The starting design is a 92-residue minibinder that lies with its third strand along a strand of the target, a bacterial cupin type-2 domain-containing protein.

Target sequence: MSILSIESSFIQIRDYIEYPSLGILSKVLLKDCNCQYTLFCLAEGTKISEHTANRNAIINVLEGEGLLILEEKKITLIQGIFAVIPSNAPHSLHAHTNLSFLLTLSANS

Starting design: GSKELEEIFKDPEKAAKFLAEMAKKYKMFSKKDAKIILEAAKEGDVEVEQDKNYLAINYIADGMEQQMIGDPGLILAHAINYGAAKIIAKRR

A model of the two together, with the target as the first chain:
């Protein structure tokens, strides 16, 4: 279930940014058979342990600061960062402040 | 998800007590968060997902699929004290 469709063309994503007291709050903005677009809001100090996913992921940082470790590479997350996480690539993430980003999951080519 | 947690969230009174205790003891759920989850539970739109490394509450609010993910240590400790530990412990 999502709030966007072909007939519902836009939102102001900042209006949906909301930080929990602890951990992660995510909101699925758009979902179809090929792709899922999810807003992620991490409370300051949240860590996502190293893992892999079976779909390609794109992170678009909306606000805040954090660190993405992608296959031993350290990527500082700040507003405007566009990061690609290939399927099956090990990665971990740490929110240094309240951190929000758009996560796009897509089917493998 | 866990059967005992799912049964708690099917009963609004039990769900409210669980969320209030989590909010008070662990600062895990705000009053706003608890209200949203309780409204979803009334519609049957709550699913609990748990693993060794996390506990997630999946629900529908504002026309969107939403998920709150918490540190499993805090949630597990509270669930053990509240009597739901058997189901959560099986998922360790």
């Amino acid at each position: 279930m999502s709030i966007l469709s072909i007939e519902s063309s836009f939102i102001q994503i900042r209006d949906y940014i909301e930080y929990p007291s602890l951990g992660i709050l995510s909101k699925v903005l758009l979902k179809d058979c090929n792709c899922q677009y999810t807003l992620f809001c991490l409370a300051e100090g949240t860590k996502i342990s190293e893992h892999t996913a079976n779909r390609n992921a794109i992170i678009n940082v909306l606000e805040g600061e954090g660190l993405l470790i992608l296959e031993e590479k350290k990527i500082t997350l700040i507003q405007g960062i566009f990061a690609v996480i290939p399927s099956n690539a090990p990665h971990s993430l740490h929110a240094h402040t309240n951190l929000s980003f758009l996560l796009t999951l897509s089917a493998n080519s | 998800g866990s059967k005992e947690l799912e049964e708690i969230f099917k009963d609004p009174e039990k769900a409210a007590k669980f969320l209030a205790e989590m909010a008070k003891k662990y600062k895990m759920f705000s009053k706003k968060d608890a209200k949203i989850i309780l409204e979803a539970a009334k519609e049957g739109d709550v699913e609990v997902e748990q693993d060794k490394n996390y506990l997630a509450i999946n629900y529908i609010a504002d026309g969107m699929e939403q998920q709150m993910i918490g540190d499993p240590g805090l949630i597990l400790a509270h669930a053990i004290n509240y009597g739901a530990a058997k189901i959560i412990a099986k998922r360790r």

Binder Glu65, Gln67 and Ile69 form backbone hydrogen bonds with target Val28, Ser26 and Ile24, respectively. Binder Met64 rests against target Ile3, Tyr16 and Lys27, and Glu65 makes a salt bridge with target Lys31. Binder Ile60, Gln66 and Met68 add packing against target Met1, Lys27 and Leu25. Every structure and outcome here comes from computation, not from laboratory measurement.

## Step 1: Asp33Arg and Leu76Pro

With Asp33Arg and Leu76Pro, the design ranks far better and becomes the current lead. Asp33, in the binder's third helix, has no stable contact, whereas arginine forms a salt bridge with target Glu18, despite the nearby positive charge of target Lys27. Pro76 grazes target Ser49 from a previously uninvolved loop position. The binder also shifts, bringing its Leu74 against target Lys47, Ile48 and Ser49. Either mutation, or both, could account for the gain.

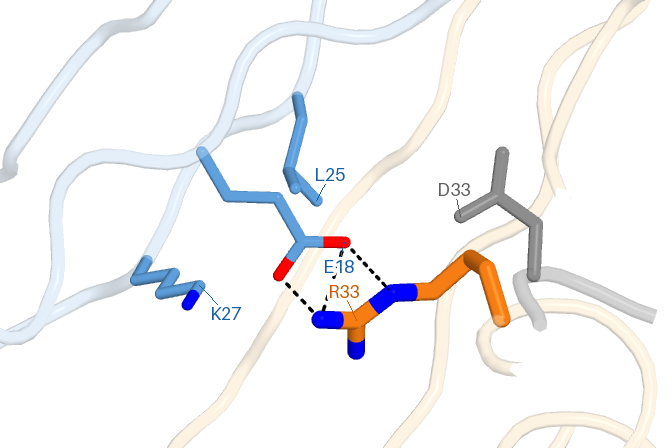
Asp33Arg with target Glu18, Leu25 and Lys27, showing the old side chain in gray, the new one in orange and target residues in blue. Dashes in these pictures mark polar contacts in a single prediction; some don't hold up in repeat predictions, and the text doesn't count them.

## Step 2: Ile75Thr and Tyr82Arg

Ile75Thr with Tyr82Arg is predicted to be neutral and is not kept. Like isoleucine, threonine at loop position 75 packs against target Ile24 and hydrogen-bonds through its backbone to target Lys47 and Ser49. Arg82 gives up tyrosine's packing against target Phe40, Leu103 and Leu105 and its backbone bond to target Gln36. The contacts do not explain why that loss is tolerated.

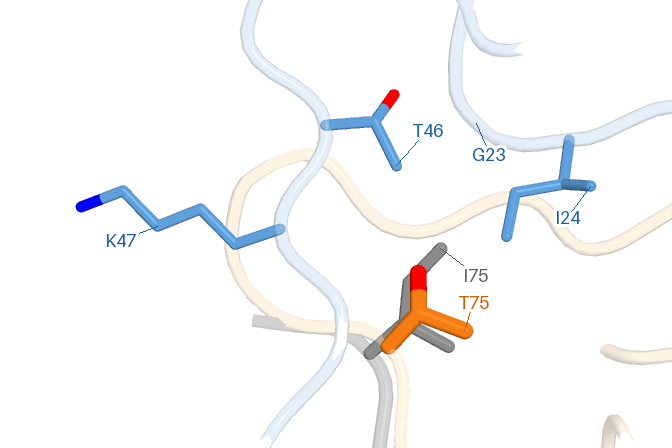
Ile75Thr with target Gly23, Ile24, Thr46 and Lys47.

## Step 3: Pro72Trp and Ala77Ser

Computed binding holds steady with Pro72Trp and Ala77Ser, so the current lead stands. Proline only brushes target Leu22, and tryptophan finds no lasting partner. Ser77 preserves alanine's backbone bond to target Ser49 and its packing against target His51.

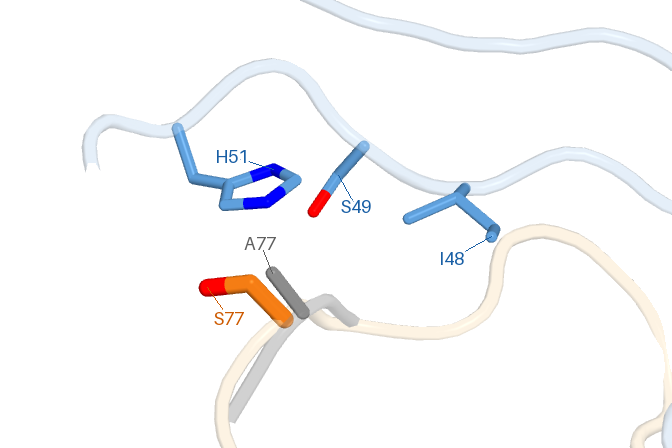
Ala77Ser with target Ile48, Ser49 and His51.

## Step 4: Leu74Gly and Arg92Met

The Leu74Gly and Arg92Met variant ranks about the same and is set aside. Leucine's packing against target Lys47, Ile48 and Ser49 shrinks to a faint contact with Lys47, suggesting that this large side chain is dispensable. The binder's terminal residue skims target Met1 in either form.

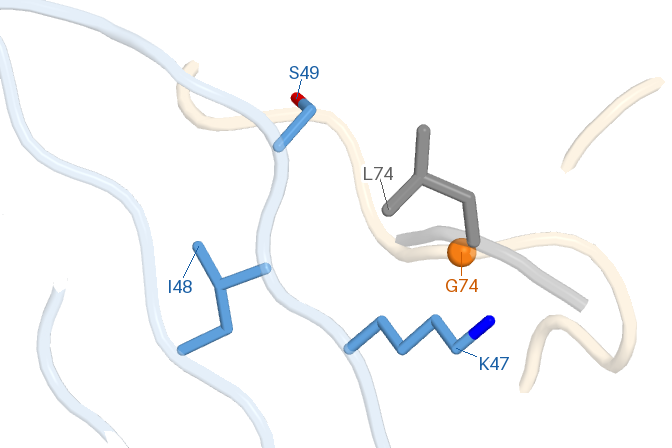
Leu74Gly with target Lys47, Ile48 and Ser49.

## Step 5: Gly70Ile

Gly70Ile is predicted to make little difference and is not adopted. Glycine at this third-strand position has no persistent contact, and isoleucine only just reaches target Leu22. Added contacts elsewhere, including binder Met68 against target Pro20, bring no evident benefit.

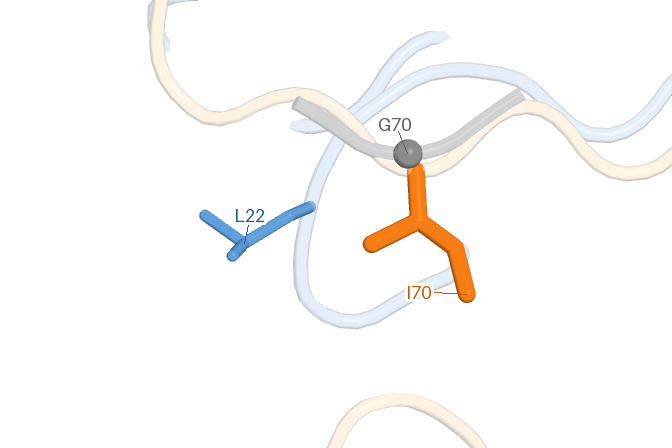
Gly70Ile with target Leu22.

## Step 6: Asp62Tyr and Ala84Gln

Asp62Tyr and Ala84Gln leave the ranking essentially unchanged, and neither is retained. Tyr62 gains a glancing contact with target Ile3, while Gln84 loses alanine's equally slight one with target Lys31. Both loop positions appear peripheral.

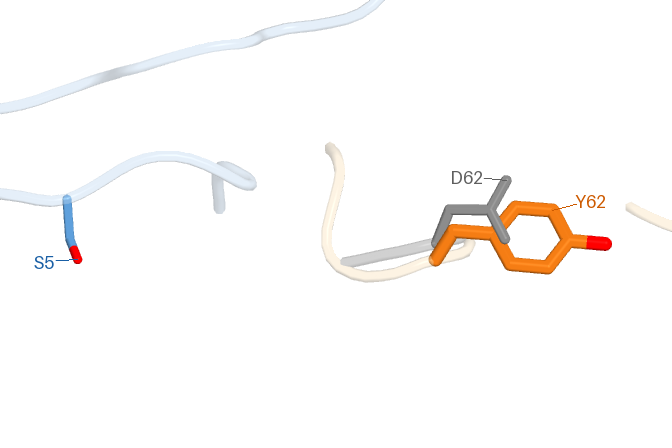
Asp62Tyr with target Ser5.

## Step 7: Arg33Ile and Glu65Gln

Together, Arg33Ile and Glu65Gln are predicted to be neutral, leaving the current lead in place. The salt bridges to target Glu18 and Lys31 both disappear. However, Ile33 packs against Glu18, Gln65 keeps its backbone bond and packing with target Val28, and binder Met68 gains contact with target Pro20 and Ile24. Packing may be compensating for the lost charge pairs.

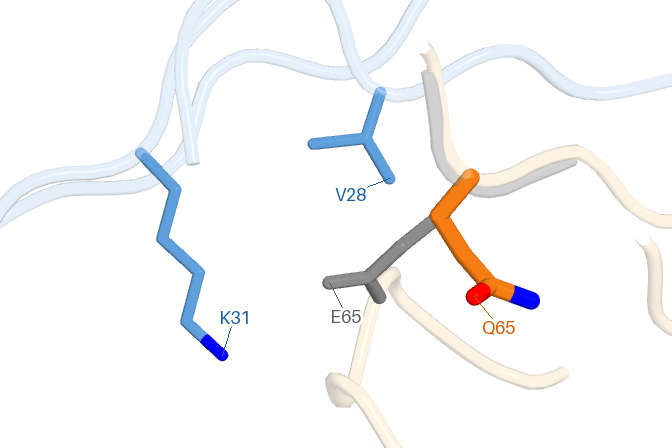
Glu65Gln with target Val28 and Lys31.

## Step 8: Met68Val and Leu74Ala

The design carrying Met68Val and Leu74Ala is expected to be a stronger binder and becomes the current lead. Val68 retains methionine's contact with target Leu25, while Ala74 keeps only target Lys47 among leucine's partners. A backbone hydrogen bond to target Ser49 is gained at binder Ile75 and lost at binder Ala77. Valine's branched side chain favors strands and may steady the pairing, though its contribution is not isolated.

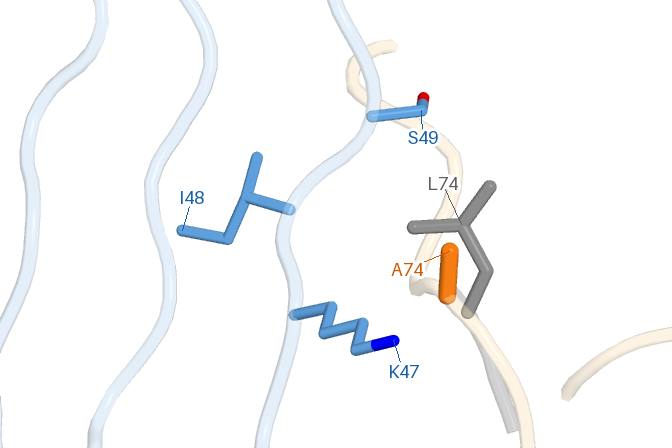
Leu74Ala with target Lys47, Ile48 and Ser49.

## Step 9: Arg33Ser

Arg33Ser sends computed binding sharply down and is discarded. The salt bridge to target Glu18 gives way to marginal contacts with target Glu18 and Leu25, and new contacts from binder Ile80 and Gly83 do not compensate. Since isoleucine is tolerated in step 7, this position may need enough bulk to engage Glu18, whether by charge or by packing.

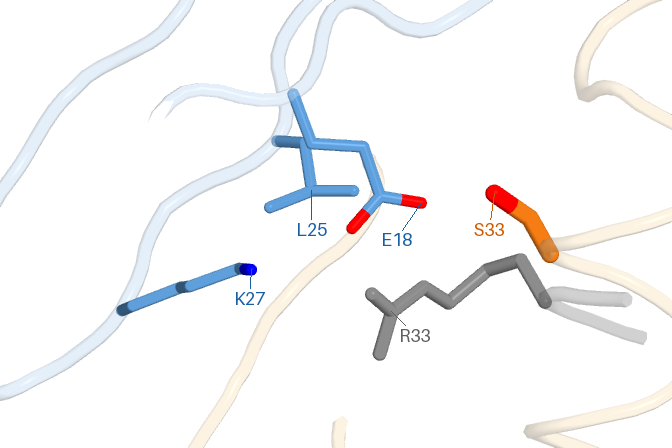
Arg33Ser with target Glu18, Leu25 and Lys27.

## Step 10: Asp62Trp and Gly63His

With Asp62Trp and Gly63His, the design ranks far worse and is dropped. In the current lead, Asp62 lightly touches target Ile3 and Gly63 shares a backbone hydrogen bond with target Ser2. The variant cannot be placed reliably on the target, so its contacts are unknown, and this pair alone cannot show which mutation is responsible.

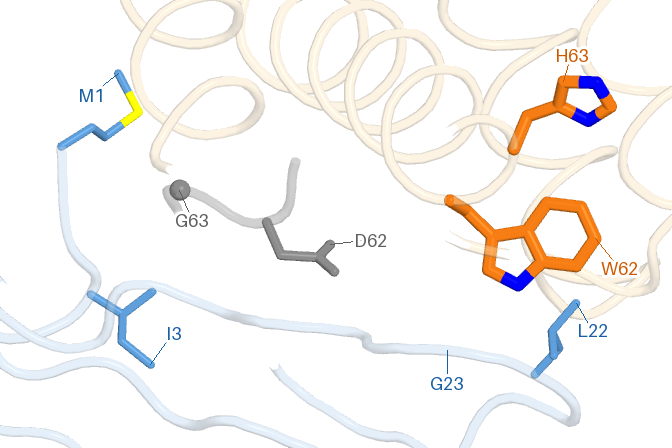
Asp62Trp and Gly63His laid onto the earlier design's pose, with target Met1, Ile3, Leu22 and Gly23.

## Step 11: Ala84Gln

Ala84Gln alone ranks level with the current lead and is not carried forward. As in step 6, it removes only a tenuous contact with target Lys31, which seems to matter little.

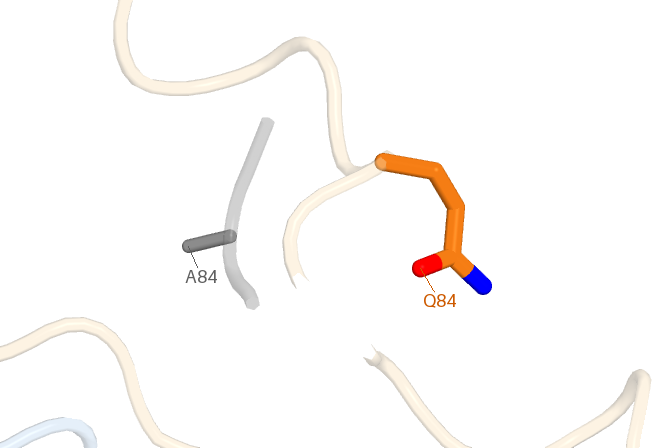
Ala84Gln, with the old binder laid onto the new pose and no target residue near enough to draw.

## Step 12: Gly63Tyr

Gly63Tyr is predicted to weaken binding greatly, so glycine stays. Its backbone bonds to target Ser2, whereas the tyrosine variant has no dependable modelled position. This loop, just before the third strand, may need glycine's unusual backbone freedom or may lack room for a ring. Either would also fit step 10.

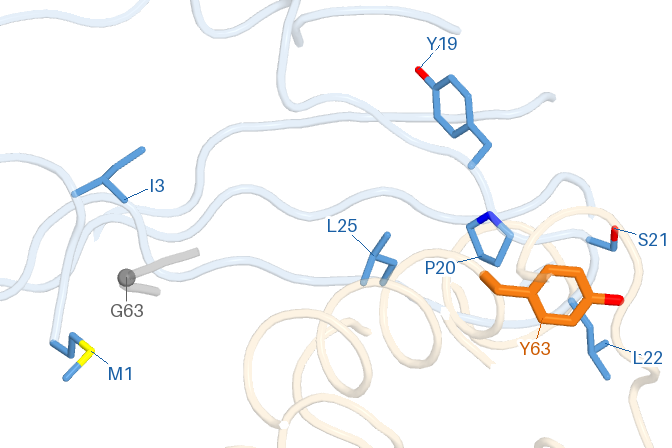
Gly63Tyr laid onto the earlier design's pose, with target Met1, Ile3, Tyr19, Pro20, Ser21, Leu22 and Leu25.

## Step 13: Met64Glu and Gly70Leu

Met64Glu with Gly70Leu is predicted to be strongly deleterious and is rejected. Glu64 contacts target Ser2 and Val28 instead of methionine's partners, Ile3, Tyr16 and Lys27. Position 70 trades a light contact with target Gly23 for one with Leu22. The binder's own Lys27 and Met28 now reach target Ser21 and Leu22, while its Val68 leaves target Leu25. Because isoleucine is tolerated at 70, the likelier cause is a charge at the largely hydrophobic site of Met64.

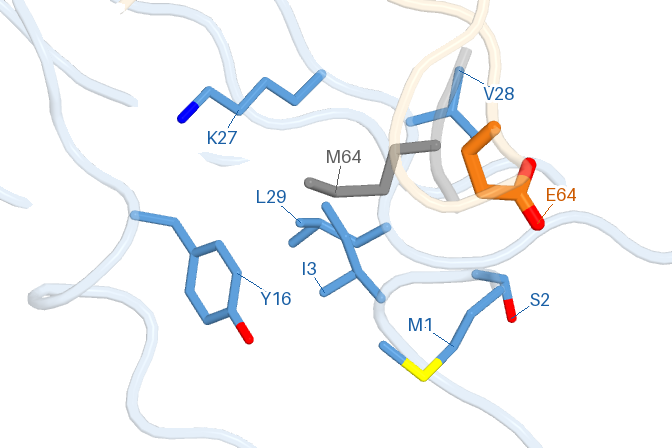
Met64Glu with target Met1, Ser2, Ile3, Tyr16, Lys27, Val28 and Leu29.

## Step 14: Asn81Thr

Computed binding goes up with Asn81Thr, and this variant becomes the current lead. Neither residue at this loop position makes a sustained target contact, so direct interactions do not explain the gain. An effect on the loop's shape is possible.

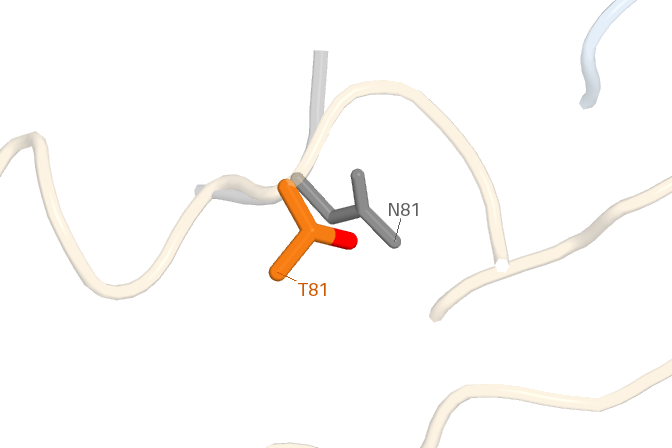
Asn81Thr, with no target residue near enough to draw.

## Step 15: Gly73Val and Ile75Trp

Gly73Val and Ile75Trp give what is expected to be a weaker binder, and both are left behind. Val73 loses glycine's slight contact with target Lys47. Trp75 loses isoleucine's packing against target Ile24 and its backbone bonds to target Lys47 and Ser49. Binder Ala74 and Ala77 also lose their packing. Tryptophan may be too large for the loop to sit against the target, though valine could contribute.

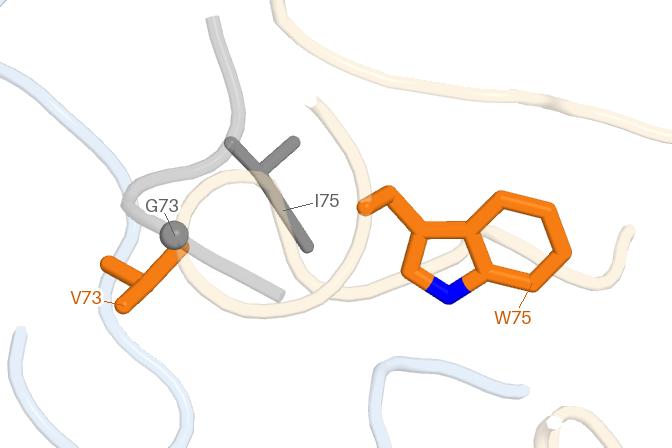
Ile75Trp and Gly73Val, with the old binder laid onto the new pose and no target residue near enough to draw.

## Step 16: Gly63Tyr and Tyr82His

Gly63Tyr combined with Tyr82His ranks far worse and is not kept. In the current lead, Gly63 brushes target Met1, Ser2 and Ile3, while Tyr82 lies against target Phe40, Leu103 and Leu105. The variant's placement is too uncertain to assign contacts. Gly63Tyr alone has a similar effect, so little can be inferred about histidine.

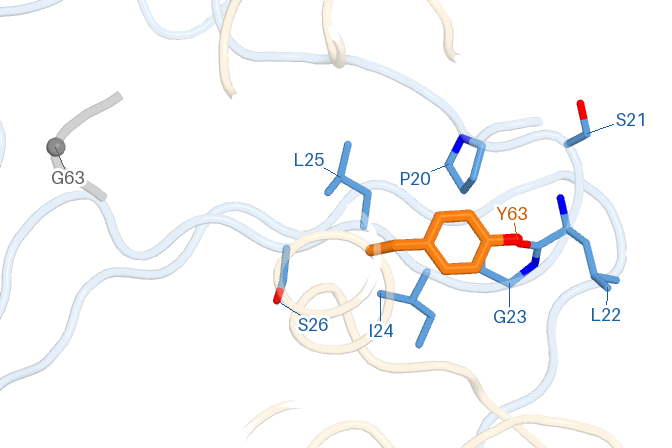
Gly63Tyr laid onto the earlier design's pose, with target Pro20, Ser21, Leu22, Gly23, Ile24, Leu25 and Ser26.

## The final design and what the target wants

The best design is that of step 14. It carries Asp33Arg, Met68Val, Leu74Ala, Leu76Pro and Asn81Thr, ranks far better than the start, and has a confidently predicted interface.

Final design: GSKELEEIFKDPEKAAKFLAEMAKKYKMFSKKRAKIILEAAKEGDVEVEQDKNYLAINYIADGMEQQVIGDPGAIPAHAITYGAAKIIAKRR

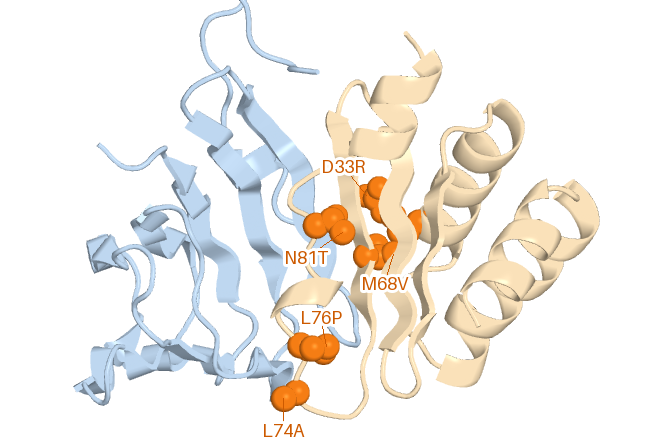
The final complex, with the target in pale blue, the binder in pale orange and side chains that differ from the start as orange spheres.

The predictions favor a binder with two stretches of backbone pairing: its third strand along target Ile24 to Val28, and its loop at position 75 against target Lys47 and Ser49. On the strand, they favor hydrophobic Met64 against target Ile3, Tyr16 and Lys27, and Val68 against target Leu25. In the loop, small residues suffice at 74 and 77, and isoleucine or threonine fits at 75. Val68, Ala74 and Pro76 are supported only as members of pairs, while Thr81 helps on its own.

Binder position 33 appears to need a substantial side chain facing target Glu18, such as arginine or perhaps isoleucine. Binder Ile80 and Tyr82 cover the hydrophobic surface around target Phe40, although the tyrosine seems replaceable. The predictions argue against serine at 33 and a bulky replacement for Gly63 and, less certainly because the mutations come in pairs, against glutamate at 64 and tryptophan at 75.